# Antibody Fv mutants against a 2Fe-2S ferredoxin-type protein

The target is a 2Fe-2S ferredoxin-type domain-containing protein from Hymenobacteraceae, or possibly one domain of it. Its site consists mostly of loops and presents both basic and hydrophobic side chains.

Target sequence: MPNLVVQNLANRVVKVAQGQTLLKALQADYIDWMHACGAKGRCTTCRLVVVEGLQHFGPLTESEEKCRAKGRLNDNERLACQCTLTGGDAIGLVPEQTKLPHLTYTD

Starting Fv: VH: QITLKESGPTLVKPTQTLTLTCTVSGFSLTDYGVHWIRQPPGKALEWLGVIWHDGPKVYNAAFMSRLTITKDNSKNQVVLTMNNMDPVDTATYYCARQSEHGLEFDYWGQGTLVTVSS VL: DIQMTQSPSSLSASVGDRVTITCKASQDIRGDIAWYQQKPGKAPKLLIYDADERATGVPDRFSGSGYGTDFTFTISSLQPEDIATYFCQQAFSFPLTFGQGTKLEIK

Co-folded model of the target and the binder:
């Protein structure tokens, strides 16, 4: 079962089941994560900046491809509501722009 | 038809607490986030905060110490509470539905002018 | 906070004219900008989201463009009913912020 390490949340380790989106895994660990469009992949507020292990993510979804095509999602970013881990562990961080004011971040 | 409507007092004395209710129709609060935005007379709009479909809230840090947003999904109501009102808080207050496309607002209430004076 | 600087603050134009309004963001917001129309005594109406996408029911004469920090809103052929204040909004990070608006008058 792959691990996601959220670097700027005190290196919090989140287990990600096969086929589970990162957002579902984060929610299962009671980690608040922005998802303004209701996890439908139509916005980028749930994006994760991937520090390491980008190759371990499942394929881009159609929603992610649309966001990249418009420059709304960078090559080192995935939408947590859309993406999965299929190939191993990853390290990511919460973008500055989508930090929540009630959480403490370690960067 | 999608509608939002703000209701509550239009005159508040300094130091009092403002409570505004946004009543929505044509969509479910379990599907969409609702924001509060205000517009002081002759000035730019100011975003106050949001409550999302699944309960999380985000407040503008400038108002966070005195601002509360709650909702009742079954009553189709979103409630803004703002403590310790000051004359500078005089504004038209809007509630707005968050778009499916991002952090913009596709439907707005008509707004209610709240005047804070003695 | 991301400041949105809008220009001009007001303008007068004739029916049929092409009207251009600009917004400059103090930081890169990618394409996460919206444009609104607000008629006197009325609530704002969403015209453009994601820099260049028209909202449902918005006439073709309204368009937007830009990426990064510099954005343009255009009315290709001004109509009498377009008398309003127009403003931009960044949808990239909290707090969400708005331009001060452009008052558009018909000669």
């Amino acid at each position: 079962m792959p691990n996601l390490v959220v670097q700027n949340l005190a290196n919090r380790v989140v287990k990600v089941a096969q086929g589970q989106t990162l957002l579902k895994a984060l929610q299962a660990d009671y980690i608040d994560w922005m998802h303004a469009c209701g996890a439908k992949g139509r916005c980028t507020t749930c994006r994760l900046v991937v520090v390491e292990g980008l190759q371990h993510f499942g394929p881009l979804t159609e929603s992610e491809e649309k966001c990249r095509a418009k420059g709304r999602l960078n090559d080192n970013e995935r939408l947590a509501c859309q993406c999965t881990l299929t190939g191993g562990d990853a390290i990511g961080l919460v973008p500055e722009q989508t930090k929540l004011p009630h959480l403490t971040y370690t960067d | 038809q999608i509608t939002l409507k703000e209701s509550g007092p239009t005159l508040v004395k300094p130091t009092q607490t403002l409570t505004l209710t946004c009543t929505v129709s044509g969509f479910s609060l379990t599907d969409y986030g609702v924001h509060w935005i205000r517009q002081p007379p002759g000035k730019a709009l100011e975003w106050l905060g949001v409550i999302w479909h699944d309960g999380p809230k985000v407040y503008n840090a400038a108002f966070m110490s005195r601002l509360t947003i709650t909702k009742d999904n079954s009553k189709n109501q979103v409630v803004l509470t703002m403590n310790n009102m000051d004359p500078v808080d005089t504004a038209t207050y809007y509630c707005a539905r968050q778009s499916e496309h991002g952090l913009e607002f596709d439907y707005w209430g008509q707004g209610t002018l709240v005047t804070v004076s003695s | 906070d991301i400041q949105m600087t809008q220009s001009p603050s007001s303008l007068s134009a004739s029916v049929g004219d092409r009207v251009t309004i600009t917004c400059k963001a103090s930081q890169d917001i990618r394409g996460d900008i919206a444009w609104y129309q607000q008629k006197p005594g009325k609530a704002p109406k969403l015209l453009i989201y994601d820099a260049d996408e028209r909202a449902t029911g918005v006439p073709d004469r309204f368009s937007g463009s830009g990426y990064g920090t510099d954005f343009t809103f255009t009315i290709s052929s001004l109509q009498p009913e377009d008398i309003a204040t127009y403003f931009c909004q960044q949808a990239f990070s909290f707090p969400l912020t708005f331009g001060q608006g452009t008052k558009l008058e018909i000669k």

All structures and outcomes here are computed predictions, and none has been tested experimentally. Numbering is sequential along each chain. Fv residues are labelled heavy-chain or light-chain, and all others belong to the target. Each mutant is compared with its parent, the best design up to that point.

## Heavy-chain Val58→Phe

Heavy-chain Val58→Phe is computed to be neutral, and the parent is kept. In CDR-H2, the valine rests against Pro101, while the larger ring also reaches Met34 and Leu100. The contacts do not explain why this extra packing brings no benefit.

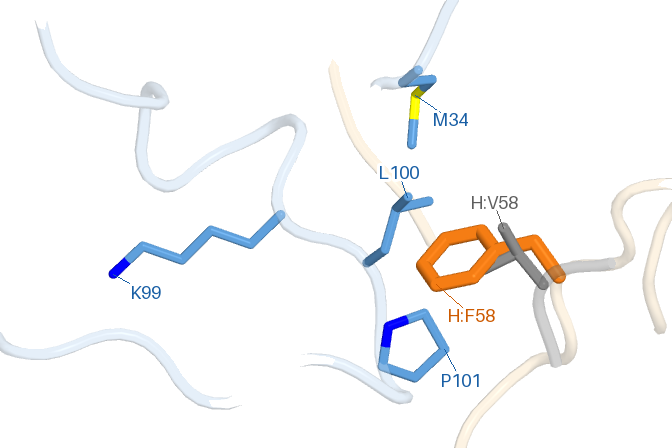
Heavy-chain Val58→Phe is shown with the old side chain in gray, the new one in orange, and target Met34, Leu100 and Pro101 in blue. In every panel, a dashed line is a polar contact in that particular model; the description keeps to bonds found in a majority of the models.

## Heavy-chain Asp54→Asn and light-chain Arg30→Lys

Heavy-chain Asp54→Asn with light-chain Arg30→Lys gives a large predicted loss and is dropped. In the parent, the CDR-H2 aspartate hydrogen-bonds to His35. The CDR-L1 arginine, although close to the positive Arg47, forms a salt bridge with Glu77, lies against Arg72 and hydrogen-bonds to its backbone. The mutant cannot be placed reliably. Lysine may lack the necessary reach and hydrogen-bonding geometry, but either mutation could be responsible.

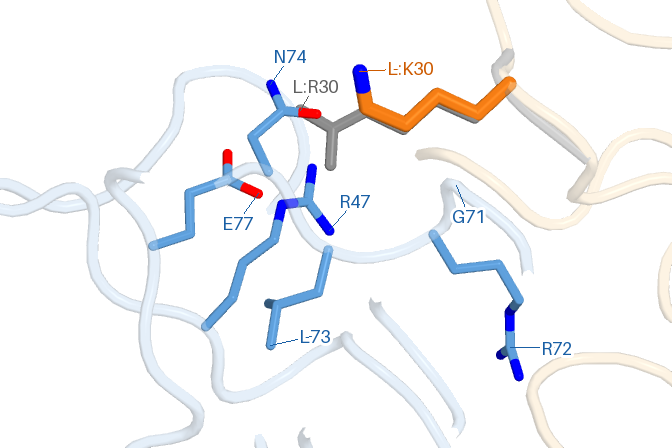
Light-chain Arg30→Lys is overlaid on the parent's pose beside target Arg47, Arg72 and Glu77.

## Light-chain Arg30→Gln and Asp50→Ser

The mutant carrying light-chain Arg30→Gln and Asp50→Ser underperforms in silico, so the parent stays. The original residues, in CDR-L1 and CDR-L2, form salt bridges with Glu77 and Arg72 respectively. Neutral replacements cannot supply these charge pairs, a plausible cause, although the mutant's binding geometry is uncertain.

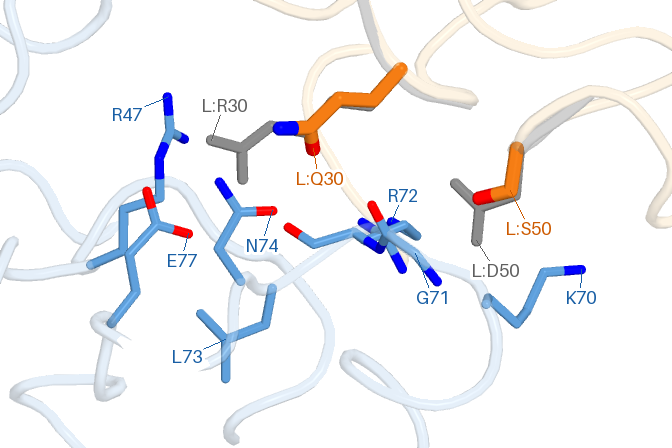
Light-chain Arg30→Gln and Asp50→Ser are superimposed on the parent's pose near target Lys70, Arg72 and Glu77.

## Light-chain Glu53→Asp

Light-chain Glu53→Asp leaves predicted binding about the same and is not adopted. Either acid at this CDR-L2 position pairs with Lys70, whose flexible side chain probably accommodates the shorter partner.

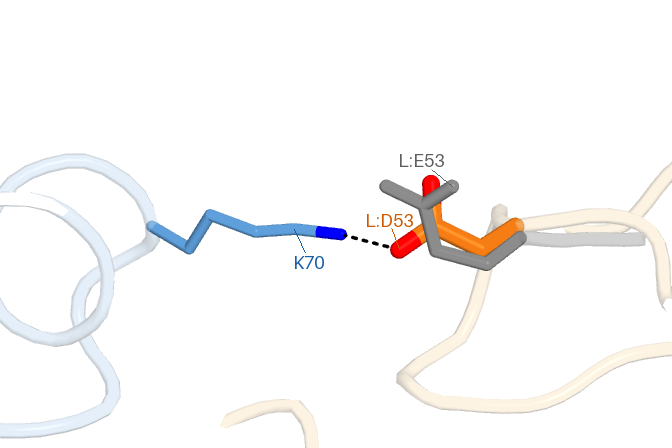
Light-chain Glu53→Asp appears beside target Lys70.

## Heavy-chain Gly102→Arg

Heavy-chain Gly102→Arg performs on a par with the parent in silico and is not retained. The CDR-H3 glycine only grazes Cys43, whereas arginine packs against Cys43 and Arg72. Light-chain Asp50 also gains a salt bridge with Lys70 and a backbone hydrogen bond with Arg72. Repulsion between the new arginine and Arg72 may cancel these additions.

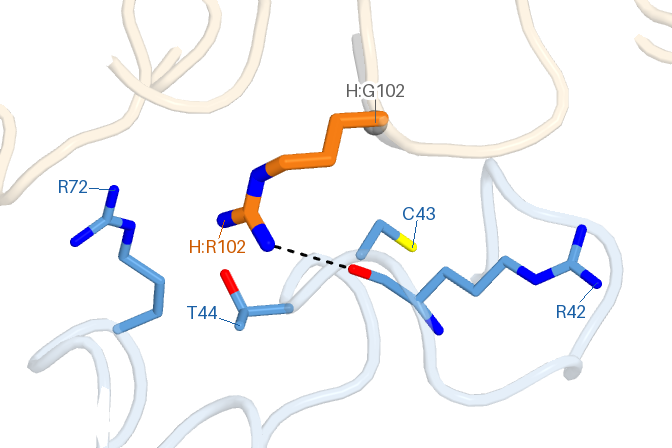
Heavy-chain Gly102→Arg is drawn with target Cys43 and Arg72.

## Heavy-chain Asp54→His and Pro56→Ile

Heavy-chain Asp54→His with Pro56→Ile is predicted to stabilize the complex, and this mutant becomes the parent. Histidine packs against His35 in place of the aspartate's hydrogen bond. Further along CDR-H2, proline makes no lasting contact, but isoleucine reaches Asp32, Leu100 and His102. Heavy-chain Gln98 and Leu103 lose their packing against Ala36. The surface newly covered by isoleucine may outweigh this, though its effect is not isolated.

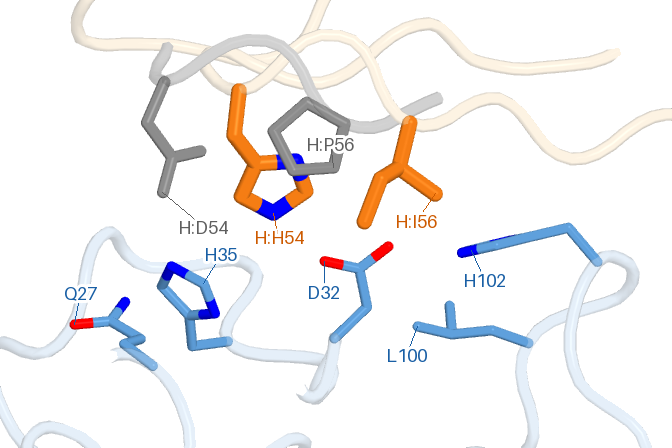
Heavy-chain Asp54→His and Pro56→Ile are shown with target Asp32, His35, Leu100 and His102.

## Heavy-chain Trp52→Phe and His54→Asp

With heavy-chain Trp52→Phe and His54→Asp, the Fv is predicted to bind more tightly, and both mutations are carried forward. The CDR-H2 tryptophan contacts Met34 and Ala36, while phenylalanine keeps only Ala36. The restored aspartate has little contact with His35, and heavy-chain Val58 loses touch with Pro101. These reduced contacts do not account for the gain. The new parent differs from the start by heavy-chain Phe52 and Ile56.

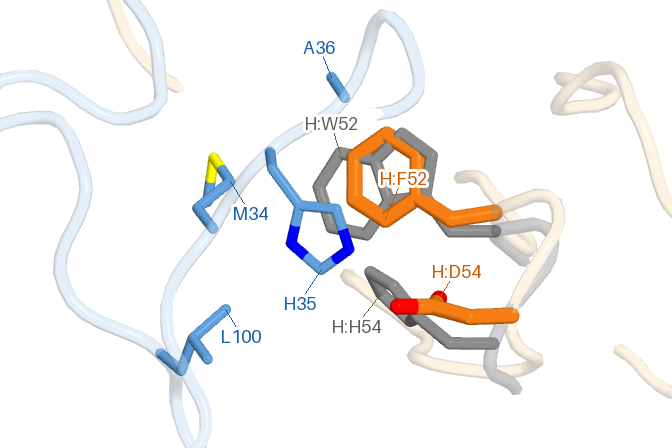
Heavy-chain Trp52→Phe and His54→Asp appear with target Met34, His35 and Ala36.

## Heavy-chain Ile56→Val and light-chain Arg30→Asn

Combining heavy-chain Ile56→Val with light-chain Arg30→Asn is computed to be strongly unfavorable, and the parent stands. No dependable model of the complex emerges. Valine may fall short of Asp32 and Leu100, which isoleucine touches, and the short, neutral asparagine cannot replace the salt bridge to Glu77.

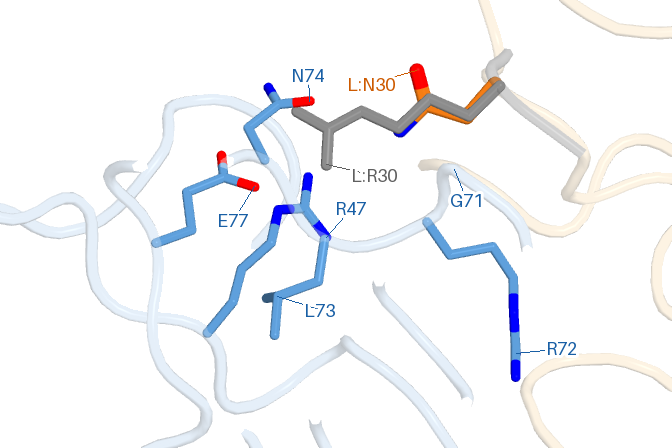
Light-chain Arg30→Asn is shown near target Arg47, Arg72 and Glu77.

## Light-chain Arg30→Glu and Ser93→Asn

Light-chain Arg30→Glu plus Ser93→Asn is predicted to destabilize the complex severely and is discarded. In the parent, the arginine engages Arg72 and Glu77, and the CDR-L3 serine lies against Gln97. The mutant's placement is unresolved, but the charge reversal would likely set one acid against another at Glu77. The bulkier asparagine may also contribute.

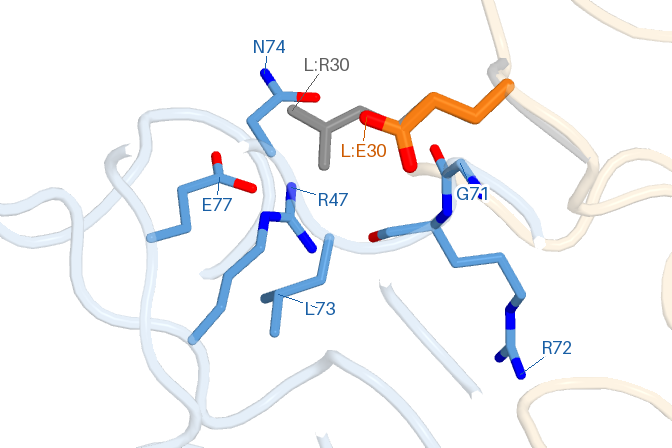
Light-chain Arg30→Glu is overlaid on the parent's pose with target Arg47, Arg72 and Glu77.

## Heavy-chain Asp54→Asn and Glu100→Trp

Heavy-chain Asp54→Asn with Glu100→Trp yields a predicted loss, and neither is kept. Aspartate and asparagine both only brush His35. In CDR-H3, tryptophan lies against Arg42 where glutamate forms a salt bridge, while in CDR-H2 heavy-chain Val58 regains Pro101. The missing charge pair is a plausible cause, but the mutations are not separated.

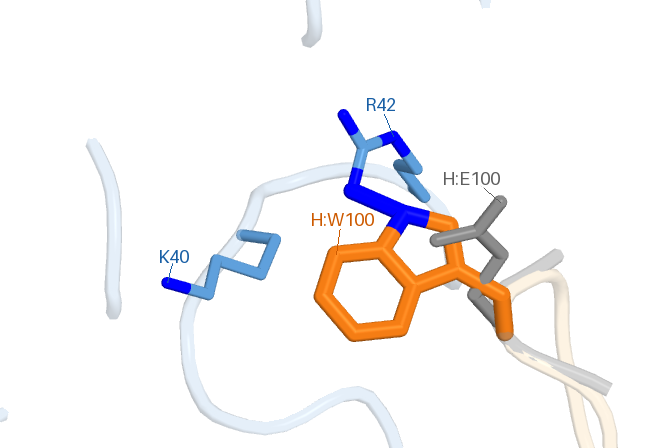
Heavy-chain Glu100→Trp is drawn beside target Lys40 and Arg42.

## Light-chain Phe94→Tyr

The light-chain Phe94→Tyr mutant is predicted to bind far more weakly and is set aside. Both rings pack against Met34 from CDR-L3, so the contacts offer no explanation. One possibility is that the added hydroxyl is crowded or buried without a hydrogen-bonding partner.

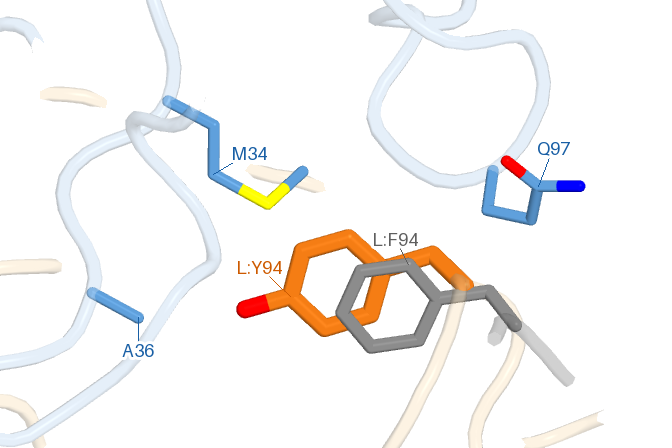
Light-chain Phe94→Tyr is shown with target Met34, Ala36 and Gln97.

## Heavy-chain Val58→Phe in the current parent

Heavy-chain Val58→Phe now produces a large predicted gain, and the mutant becomes the parent. Here valine has no persistent target contact, whereas phenylalanine packs against Met34 and Pro101. Heavy-chain Glu100 also adds packing against Arg42.

The same mutation is neutral in the starting Fv, where heavy-chain Trp52 already touches Met34 and the valine touches Pro101. With heavy-chain Phe52 and Ile56 in place, those contacts are absent, so the ring probably covers hydrophobic surface that has become available.

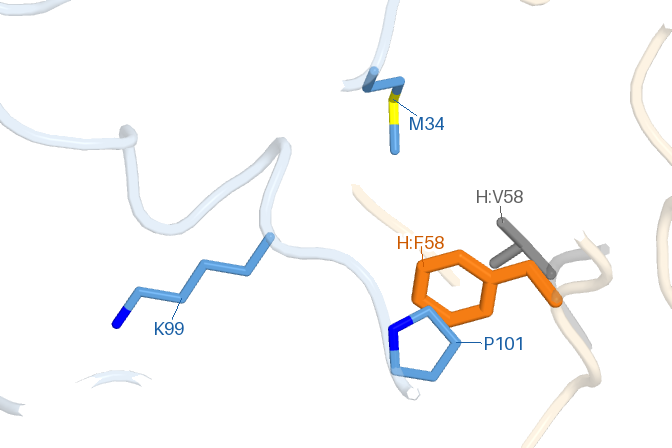
Heavy-chain Val58→Phe appears with target Met34, Lys99 and Pro101.

## Heavy-chain Glu100→Ala and light-chain Arg30→Gln

Heavy-chain Glu100→Ala with light-chain Arg30→Gln underperforms by a wide margin in silico and is rejected. The mutations remove the charges that pair with Arg42 and Glu77, and the mutant has no well-defined binding orientation. Losing electrostatic anchors on both chains may be the reason.

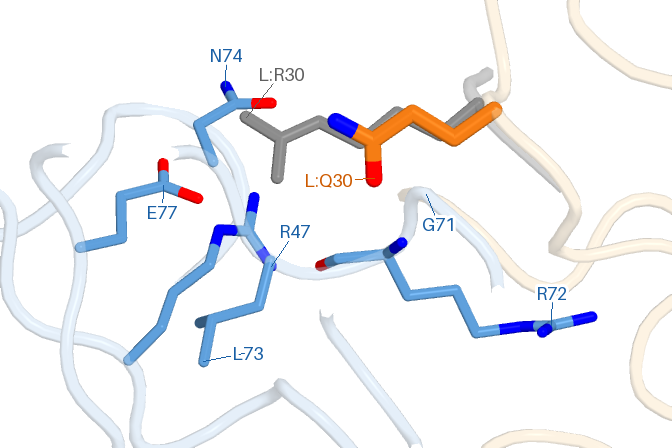
Light-chain Arg30→Gln is drawn near target Arg47, Arg72 and Glu77.

## Heavy-chain Gln98→Thr and Glu100→Asp

Heavy-chain Gln98→Thr with Glu100→Asp is computed to be unfavorable, leaving the parent in place. The CDR-H3 glutamine packs against Ala36 and hydrogen-bonds to its backbone, while threonine hardly reaches it. Aspartate loses glutamate's packing against Arg42 but forms salt bridges with both Lys40 and Arg42, and heavy-chain Phe58 gains contact with Leu100. The new contacts apparently fail to make up for those lost.

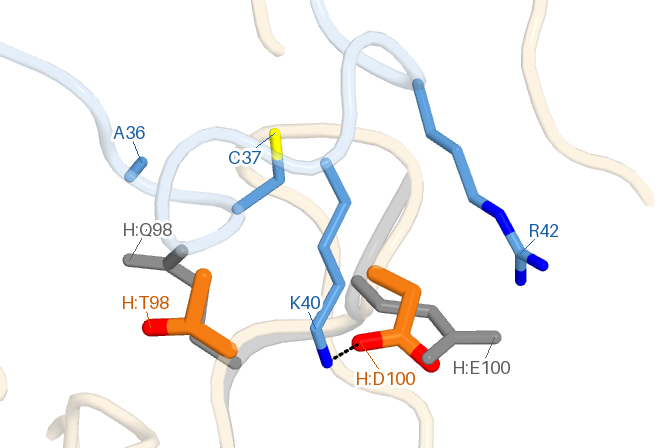
Heavy-chain Gln98→Thr and Glu100→Asp are shown with target Ala36, Lys40 and Arg42.

## Heavy-chain His53→Phe and Gln98→Asp

Heavy-chain His53→Phe with Gln98→Asp is predicted to destabilize the complex greatly and is not carried forward. In CDR-H2, phenylalanine preserves histidine's packing against His35 but loses its hydrogen bond. Aspartate gives up the glutamine's hydrogen bond and close contact with Ala36. Although heavy-chain Phe52 picks up Met34, the lost polar interactions probably matter more.

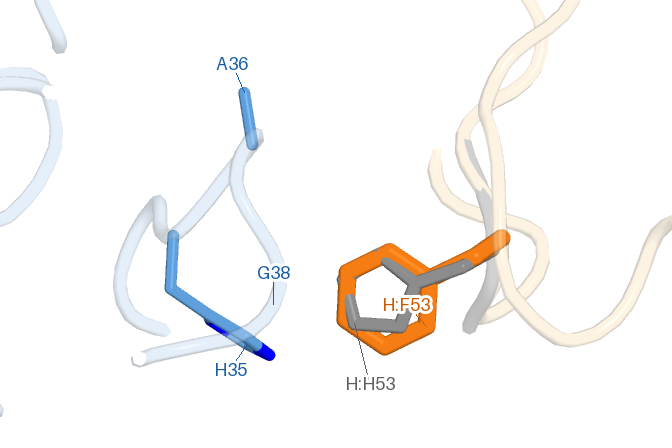
Heavy-chain His53→Phe appears beside target His35, Ala36 and Gly38.

## Heavy-chain Glu100→Asp

Heavy-chain Glu100→Asp alone is computed to make little difference, and the parent is retained. The acid exchanges its packing and salt bridge at Arg42 for a salt bridge with Lys40. This tolerance suggests that heavy-chain Gln98→Thr drives the loss when the two are combined.

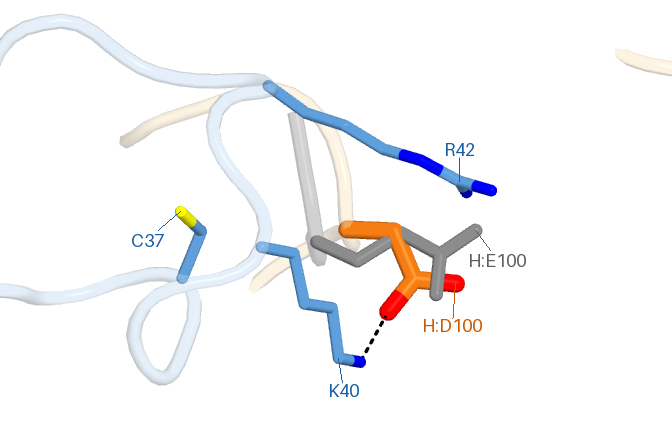
Heavy-chain Glu100→Asp is drawn with target Cys37, Lys40 and Arg42.

## The final design and what the target favors

The best design carries heavy-chain Trp52→Phe, Pro56→Ile and Val58→Phe, all in CDR-H2. It far outperforms the starting Fv in silico, and its interface is modelled with confidence.

Final Fv: VH: QITLKESGPTLVKPTQTLTLTCTVSGFSLTDYGVHWIRQPPGKALEWLGVIFHDGIKFYNAAFMSRLTITKDNSKNQVVLTMNNMDPVDTATYYCARQSEHGLEFDYWGQGTLVTVSS VL: DIQMTQSPSSLSASVGDRVTITCKASQDIRGDIAWYQQKPGKAPKLLIYDADERATGVPDRFSGSGYGTDFTFTISSLQPEDIATYFCQQAFSFPLTFGQGTKLEIK

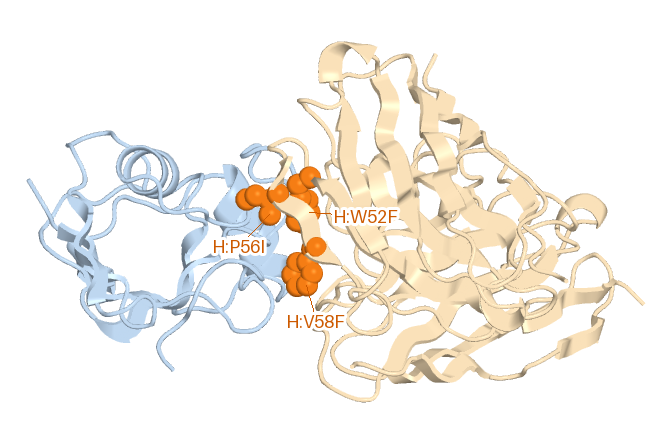
The final complex is shown with the target in pale blue, the Fv in pale orange and the side chains that differ from the start as orange spheres.

The predictions favor nonpolar side chains over Met34, Ala36, Leu100 and Pro101, supplied by heavy-chain Phe52, Ile56 and Phe58 and light-chain Phe94. These are best chosen together, since heavy-chain Phe58 helps only once its neighbors have changed. Alongside them, the predictions favor side chains able to hydrogen-bond to His35 and the Ala36 backbone, as heavy-chain His53 and Gln98 do.

The basic residues are met by acids: light-chain Asp32 and Asp50 at Arg72, light-chain Asp52 and Glu53 at Lys70, and heavy-chain Glu100 at Arg42. Either glutamate can be shortened to aspartate with little predicted effect. Light-chain Arg30 appears to anchor the Fv at Arg72 and Glu77. Every mutant replacing it underperforms, even with lysine, although each also carries a second mutation.

The predictions therefore argue against replacing that arginine, removing the charge of heavy-chain Glu100, shortening heavy-chain Gln98, or adding a hydroxyl to light-chain Phe94.